Designing a small binder for an (S)-ureidoglycine aminohydrolase cupin domain

How does a small protein hold a surface that mixes charge with grease? The target is a cupin domain-containing (S)-ureidoglycine aminohydrolase from Roseobacteraceae. Its site offers acids (E45, E90, D107), bases (R46, R73, K88, R130) and nonpolar patches (I85 and I87; W77, F140 and I142). The starting binder meets it with helix 1, helix 2 and an acidic C-terminal tail. All structures and all binding changes described here are computer predictions, and no measurement has confirmed them.

Target sequence: MTAAAGQGAFCPQTDIPNPETPMSLLVPLDPSPDFAPKEATAAPERLLEGAPSFKTWELDTALAEAAKWGKIRTGIWEATAGKTISIKGETFEFCHILSGRCEISEDGGETHVFGAGDSFVMKPGFTGSRNTLETVKKIFVIAS
Starting binder sequence: VIVFIFDLEDFSPTMRILAMNLFKRLREKFKDNKAFTIEDKGDKVIFYINSADESEIEEIIKPLEKYYIKFISAIKNFDDDDDDQQ

Co-folded model of the target and the binder:
């Protein structure tokens, strides 16, 4: 009568969770996400120059909240031209620039310019500024 | 007189700018209030509330606590809504 497709069980012998129940444990990062971002502008107390706007696409907030190391955030971030205060506090951030151009200046240190293909880390305790020269799109990983 | 001391001794130049930007809004809010004084001593910012009126004291303390909490949250980077810090 019917040739029902999908007779394949995930795993016949175990209590292993069915991948159709909770979210997958392998989560690809799409650098051009198809869901709506969280949108923001610079807080007045952190704005130094211009009127930058920001978009954040979080990859997997459920995984971030479940991590035993604390909160781990991953995703895509985009910023238009402008300069803001940058303070990492107790967070660690890894960045990989997909496109655009920015300057990162550290208090008591030097200014570095980053563009497409560049990666950098900002450690806990970092204070300085970010000056976005051309709209930046980046992959981020933040541990807090 | 109620006195609050905000110690900036170990803050980087950027953290001091952040603090002063937050306190600038507080100064503007209370610029005509003779009971509230903000004194910048370099490594310390001192807030004086010279009033015996509980209602007047509370009108100053609430915004002061709000800006202090906002500053602490920003320098610790705890607030997820601060995406502009990336």

The template is the best design so far, and each round edits it.

1. Problem: The round makes S12V + Q85D. In the template, S12, just before helix 1, hydrogen-bonds to the target's D107 and T127. Q85, in the tail, packs on R46, and its backbone bonds to R130. What does the pair do to affinity for the target? Solution: It lowers it, by prediction, and the template stands. V12 keeps only packing on T127. D85 gains salt bridges with K88 and R130, while the binder's K76 loses its salt bridge with E90. Valine's side chain cannot hydrogen-bond to D107, which may contribute, but the new charge pairs look favorable and the contacts do not settle the matter.

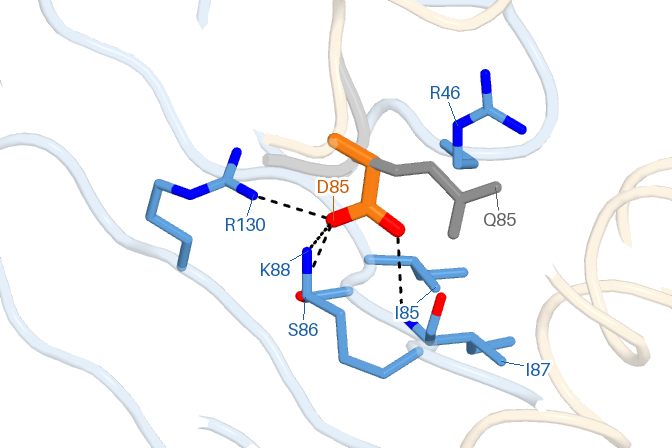
Close-up of Q85D, with the old side chain gray, the new one orange, and target residues including K88 and R130 blue. These views use one predicted model apiece and draw its polar contacts as dashes; the text follows the consensus of the predictions, so the two can differ.

2. Problem: The round makes R25L + K70R. R25 on helix 1 and K70 on helix 2 both form salt bridges with the target's E45. Would the pair strengthen how the binder grips the target? Solution: Yes, the grip is predicted to strengthen, and both edits join the template. L25 now packs on P44, while R70 keeps a salt bridge with E45. Perhaps one positive partner is enough for E45, freeing position 25 for a nonpolar contact.

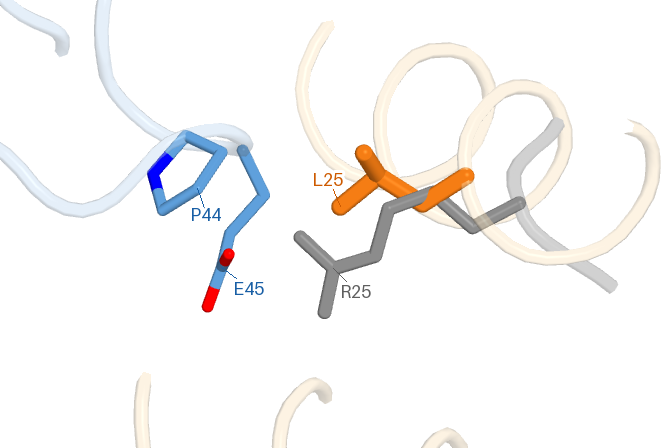
Close-up of R25L beside the target's P44 and E45.

3. Problem: The round makes L25F + R70H + Q86Y. L25 packs on P44, R70 pairs with E45, and Q86, the last residue, packs on W77, F140 and I142 with backbone bonds to R130 and K138. Is this variant a stronger or weaker binder than the template? Solution: Much weaker, by prediction, so the template is kept. The model cannot place the variant reliably, so there are no new contacts to read. Histidine, mostly uncharged at neutral pH, should be a poorer partner for E45 than arginine, but that is only an inference about one of three edits.

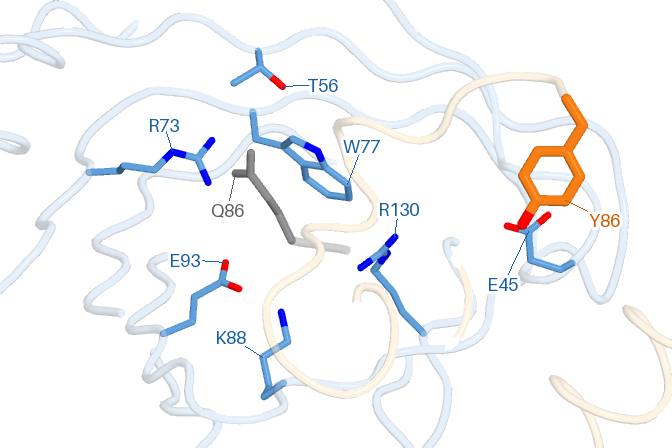
Close-up of Q86Y, the variant laid onto the earlier design's pose, near the target's W77 and R130.

4. Problem: The round makes D84P + Q85V, both in the tail. D84 forms a salt bridge with the target's R46 and packs on A42 and F54; Q85 packs on R46. Should we expect binding to stay intact, or change? Solution: It stays about intact, by prediction, and the template does not move. P84 only grazes R73, W77 and I142, and V85 only grazes W77. The contacts do not explain why losing the R46 salt bridge costs so little.

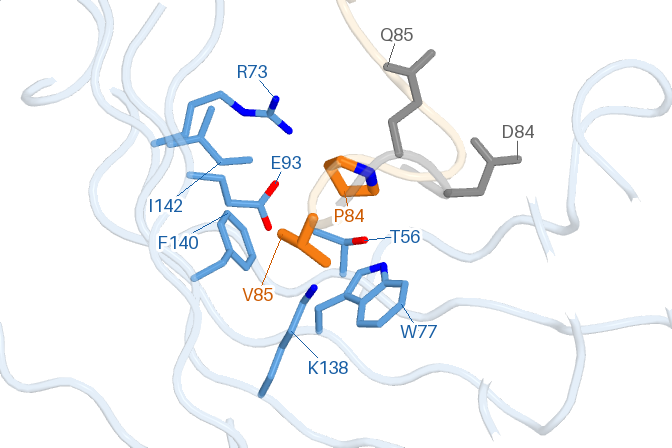
Close-up of D84P + Q85V, the old binder laid onto the new pose, near the target's R73, W77 and I142.

5. Problem: The round makes T14S + D84P + Q86P. T14, early in helix 1, hydrogen-bonds to D107 and packs on I85, I87, T127 and G128. D84 pairs with R46, and Q86 packs on W77, F140 and I142. Is the binder likely to become stickier toward the target? Solution: Yes, stickier by prediction, and all three edits join the template. S14 keeps D107 and adds a side-chain bond to the backbone of G128. P84 packs on I142, with a backbone bond to R73, and P86 keeps its nonpolar contacts. Removing a charge beside I142 may help, but D84P brought no gain in round 4, and no edit here is isolated.

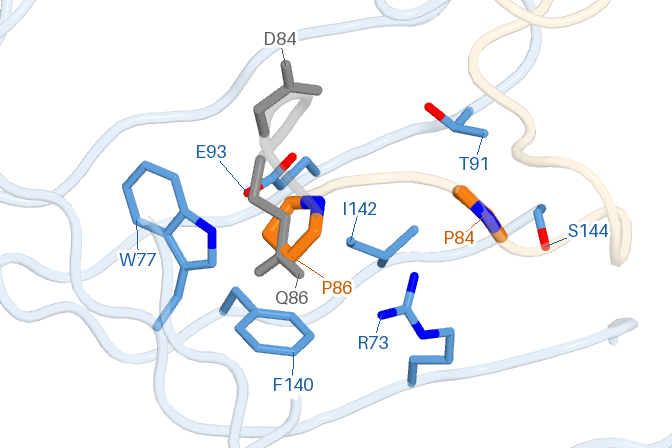
Close-up of Q86P + D84P near the target's W77, F140 and I142.

6. Problem: The round makes L22S + P86Q. L22 on helix 1 packs on the target's E45; P86 packs on W77, F140 and I142. What does the pair do to affinity? Solution: It lowers it, by prediction, and the template stays. S22 hardly reaches E45, while Q86 still packs on W77 and F140. The shorter, polar serine probably gives up useful contact, though the edits came together.

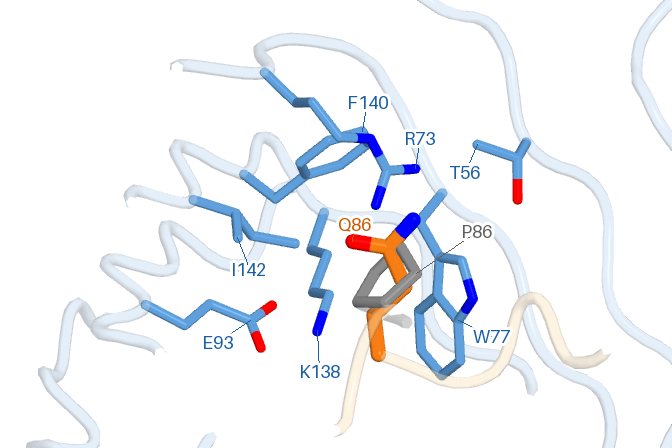
Close-up of P86Q near the target's W77, F140 and I142.

7. Problem: The round makes S12L + P84M + P86T. S12 hydrogen-bonds to D107 and T127, P84 packs on I142, and P86 packs on W77, F140 and I142. Would this strengthen the grip? Solution: No, binding is predicted to stay roughly where it was, and the template is unchanged. L12 keeps only T127, M84 packs on K38, A40 and T56, and T86 hydrogen-bonds to E93. Gains and losses may offset each other, so the S12 hydrogen bonds do not look decisive alone.

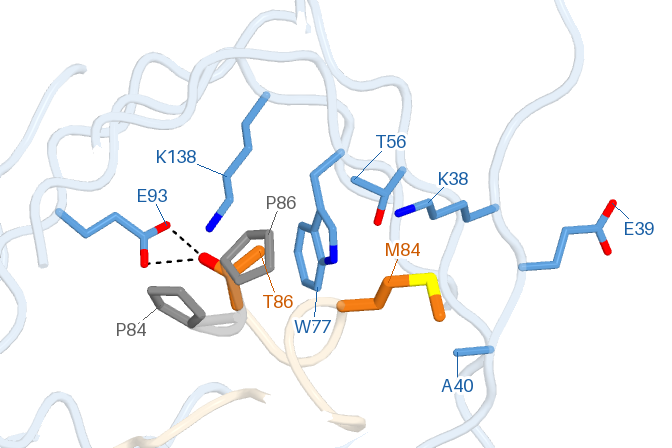
Close-up of P86T + P84M near the target's K38, A40 and E93.

8. Problem: The round makes M15E + L22S + P86Q, which is round 6 plus an edit at M15, a helix 1 residue packing on I87 and T127. L22 packs on E45, and P86 on W77, F140 and I142. Is the variant stronger or weaker than the template? Solution: Far weaker, by prediction, and it is not adopted. The binder shifts on the target. E15 still packs on I87 and T127, S22 hardly meets E45, and Q86 only brushes T41 and A43. A charge set against nonpolar I87 may add to the harm when L22 is also gone.

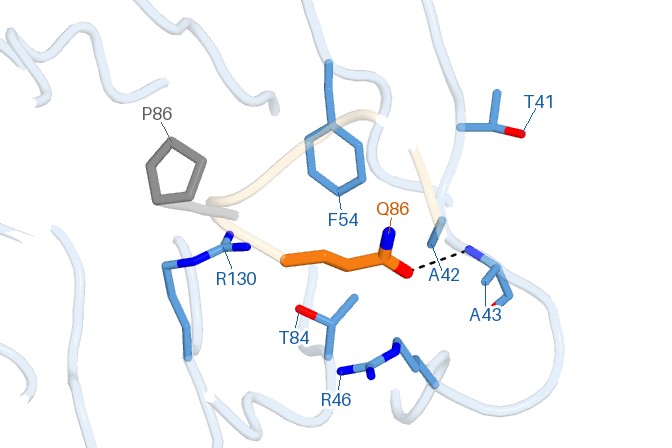
Close-up of P86Q, the old binder laid onto the new pose, near the target's T41 and A43.

9. Problem: The round makes P13H + N21G + L25I, all on helix 1. P13 packs on D107, N21's side chain hydrogen-bonds to the backbone of E45, and L25 packs on P44. Should we expect binding to survive? Solution: No, it changes much for the worse, by prediction, and the template holds. No reliable placement emerges, so contacts cannot assign blame. Glycine has no side chain to replace N21's hydrogen bond, which is one possible factor.

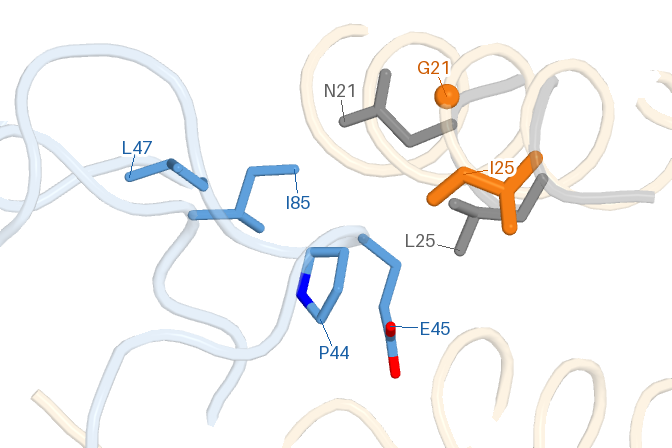
Close-up of N21G + L25I, the variant laid onto the earlier design's pose, near the target's P44 and E45.

10. Problem: The round makes P84V + P86Q. P84 packs on I142 and its backbone bonds to R73; P86 packs on W77, F140 and I142. Is the binder likely to become stickier? Solution: No, it is likely unchanged, by prediction, and the template remains. V84 only skims A40 and R73, and Q86 finds no lasting contact. The tail's end may simply contribute little here.

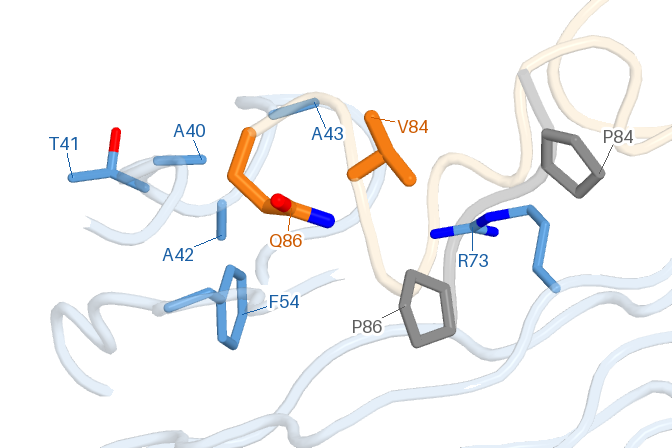
Close-up of P86Q + P84V, the old binder laid onto the new pose, near the target's A40 and R73.

11. Problem: The round makes N21I + R70K + F78L. N21 bonds to the backbone of E45, R70 pairs with E45, and F78, after helix 2, lightly touches T91 and S144. What does this do to affinity? Solution: It lowers it sharply, by prediction, and the template stays. The binder shifts. I21 packs on E45, R46, I85 and I87, but K70 and L78 lose their contacts, and S12 loses D107 and T127. Added nonpolar contact apparently does not repay the lost polar ones.

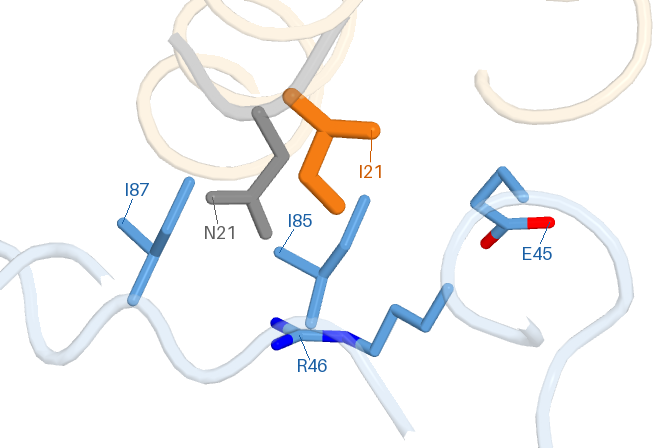
Close-up of N21I, the old binder laid onto the new pose, near the target's E45, I85 and I87.

12. Problem: The round makes V1G + S12T. V1 has no lasting contact with the target; S12 hydrogen-bonds to D107 and T127. Would the pair strengthen the grip? Solution: No, binding is predicted to hold about level, and the template is kept. T12 retains both hydrogen bonds and packs on D107 as well, while G1 still touches nothing. Threonine carries the same hydroxyl group as serine, which fits the small effect.

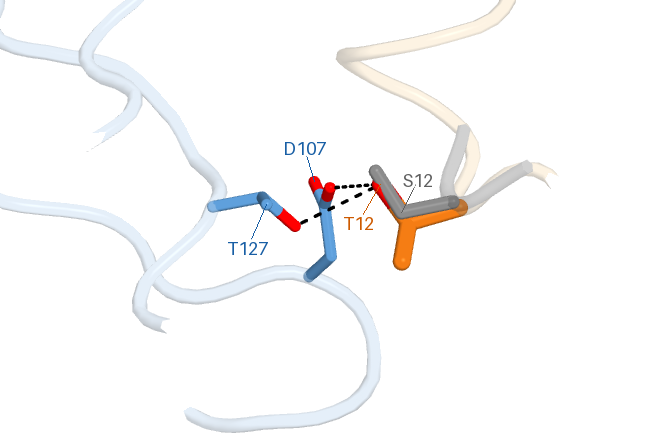
Close-up of S12T near the target's D107 and T127.

13. Problem: The round makes M15E + I75L + P84V. M15 packs on I87 and T127, I75 on helix 2 grazes I87 and G89, and P84 packs on I142. Is the variant stronger or weaker than the template? Solution: Neither; it is predicted to be about on par, and the template stands. E15 and L75 keep their neighbors, and V84 keeps its backbone bond to R73 but leaves I142. M15E is evidently tolerable when L22 is present.

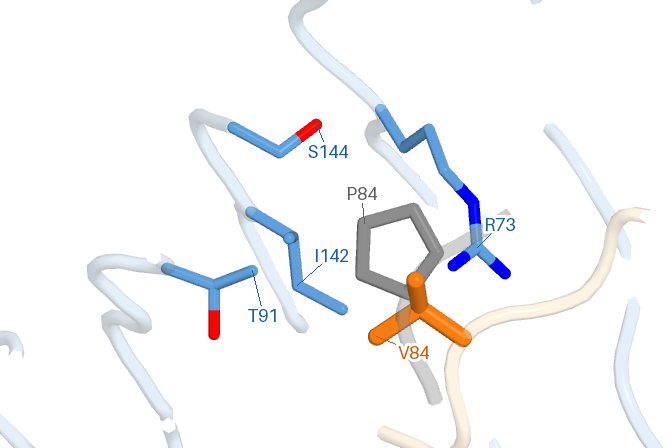
Close-up of P84V near the target's R73 and I142.

14. Problem: The round makes P84V + Q85V. P84 packs on I142 with a backbone bond to R73; Q85 grazes R46, K88 and E93. Should we expect binding to change? Solution: It stays about intact, by prediction, and the template does not change. V84 keeps R73 and I142 and adds T91, while V85's backbone bonds to K88. One small nonpolar side chain replacing another at 84 fits a small effect.

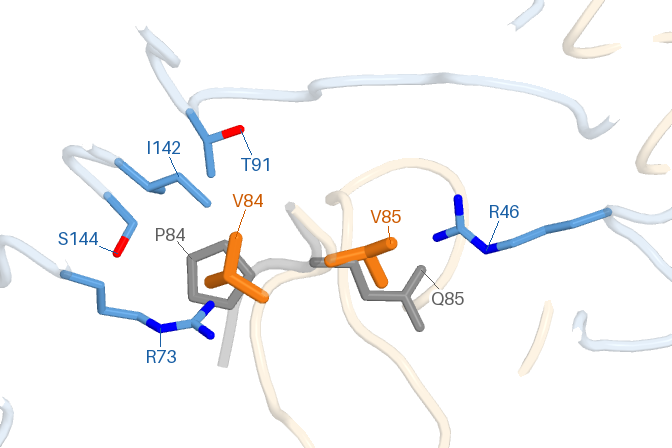
Close-up of Q85V + P84V near the target's R73, T91 and I142.

15. Problem: The round makes L18V + L22F + A74V. L18 packs on E45 and I85, L22 packs on E45, and A74 on helix 2 makes a backbone bond to R46. Is the binder likely to become stickier? Solution: No, less sticky by prediction, and the template is retained. V18 keeps both neighbors, F22 barely meets E45, and V74 packs on R46 without the backbone bond. Bulkier side chains at 22 and 74 may fit poorly, but the edits are not separated.

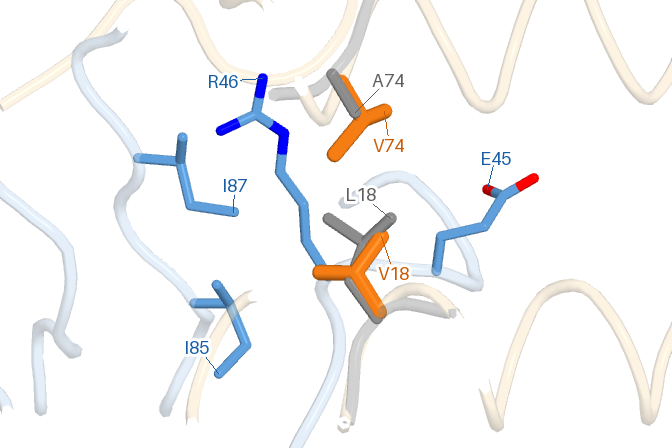
Close-up of L18V + A74V near the target's E45, R46 and I85.

16. Problem: The round makes N77W + Q85E. The binder's N77, after helix 2, hydrogen-bonds to T91 and packs on I87 and K88; Q85 grazes R46, K88 and E93. What does the pair do to affinity? Solution: It lowers it greatly, by prediction, and the template stays. The binder's W77 packs on E90 instead, and E85 still makes only light contacts. Large, mostly nonpolar tryptophan seems a poor substitute for a small polar residue here.

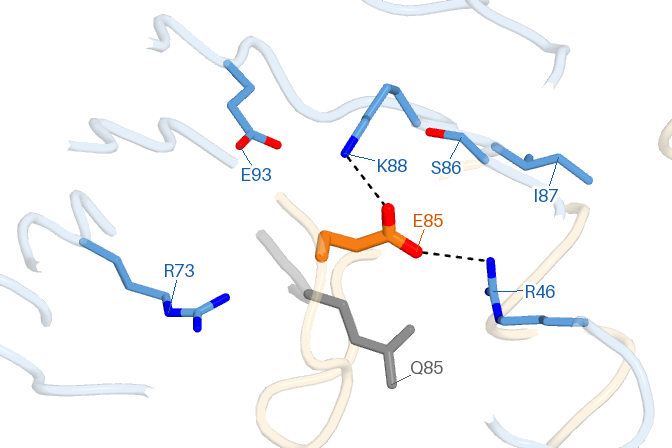
Close-up of Q85E near the target's R46, K88 and E93.

17. Problem: The round makes P13G + A74L + Q85T. P13 packs on D107, A74's backbone bonds to R46, and Q85 makes only light contacts. Would this strengthen the grip? Solution: No, it is predicted to weaken it, and the template is kept. G13 loses D107, L74 packs on E45 without the R46 bond, and T85 packs on the target's W77. Glycine has no side chain to pack with, a possible part of the loss.

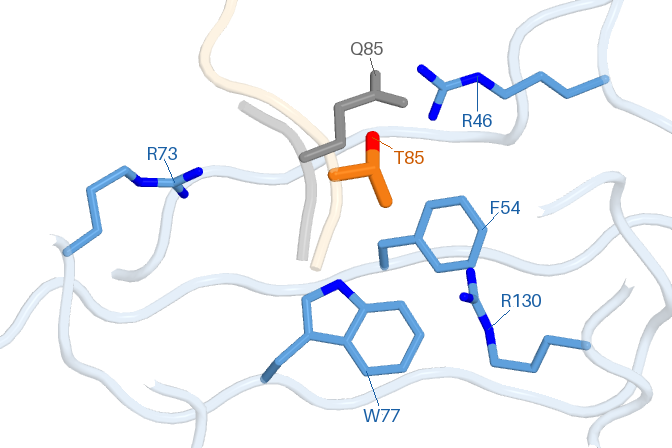
Close-up of Q85T near the target's W77 and R130.

18. Problem: The round makes L18E + D83L. L18 packs on E45 and I85; D83, in the tail, lightly touches R73. Is the variant stronger or weaker than the template? Solution: Far weaker, by prediction, and the template holds. The model gives no dependable placement. Glutamate at 18 would put negative charge beside E45, a likely source of repulsion, though D83L came with it.

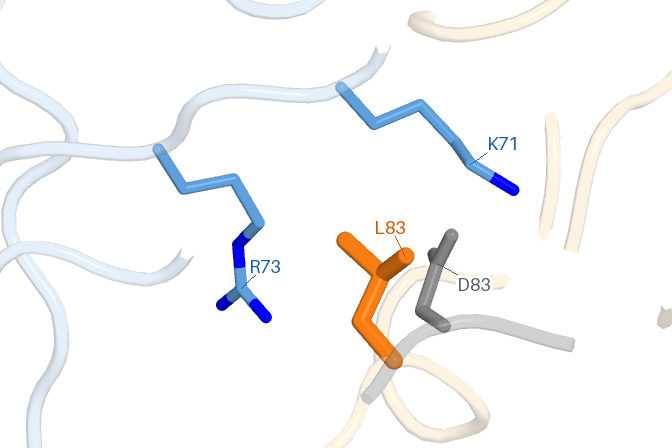
Close-up of D83L near the target's K71 and R73.

19. Problem: The round makes D83W + P86Q. D83 brushes R73, and P86 packs on W77, F140 and I142. Should we expect binding to change? Solution: It stays about intact, by prediction, and the template is unchanged. Neither W83 nor Q86 finds a lasting contact, while K76 gains a backbone-to-backbone bond with E90. Again, the tail's end appears forgiving.

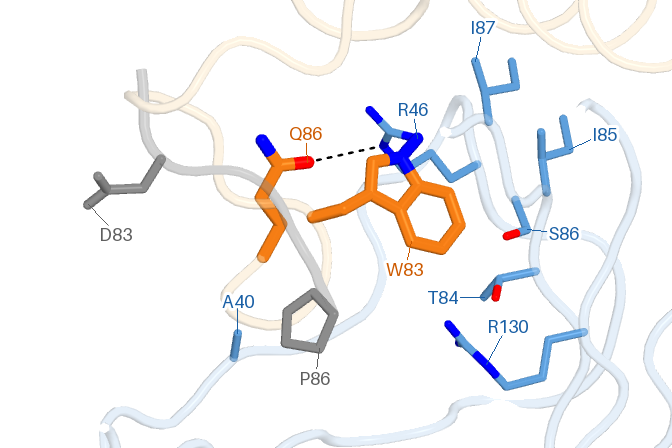
Close-up of P86Q + D83W, the old binder laid onto the new pose, near the target's R46, I87 and R130.

The overall best is therefore the round 5 design, carrying R25L + K70R + T14S + D84P + Q86P, and it is predicted to bind far better than the start.

Final binder sequence: VIVFIFDLEDFSPSMRILAMNLFKLLREKFKDNKAFTIEDKGDKVIFYINSADESEIEEIIKPLEKYYIRFISAIKNFDDDDDPQP

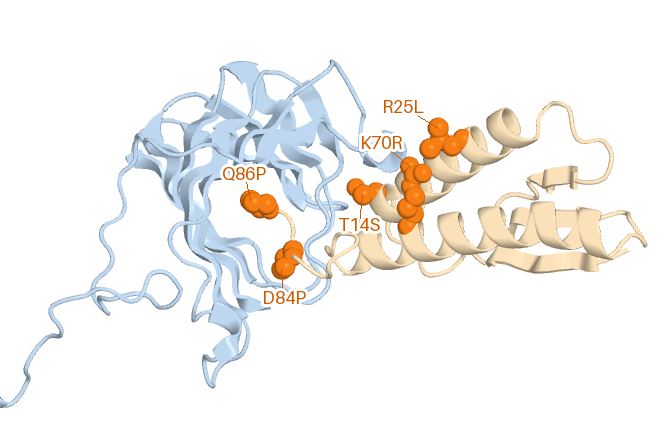
The whole final complex, target pale blue and binder pale orange, with the side chains that differ from the start as orange spheres.

What does this target want from a binder? The predictions favor a helix 1 that presents leucine at 18, 22 and 25 toward E45, I85 and P44, with asparagine at 21 bonding to the backbone of E45. Every round that altered 18, 21 or 22 scored worse, though always alongside other edits. Helix 2 does well with arginine at 70 to pair with E45, and with small alanine at 74, where both larger replacements came in losing rounds.

Near D107 and T127, a small hydroxyl residue suits position 14, and serine or threonine suits 12, although leucine at 12 was also tolerated in company. Proline at 13 and asparagine at 77 are best kept, with the same doubt about bundled edits. The tail is more lenient: proline, valine or methionine at 84 all look workable, as does glutamine at 86, and valine is the safest change seen at 85.

The things to avoid are negative charge at 18, polar or bulky replacements at 22, and the assumption that more contacts mean tighter binding: round 1 gained salt bridges and round 11 gained nonpolar packing, yet both were predicted to lose affinity.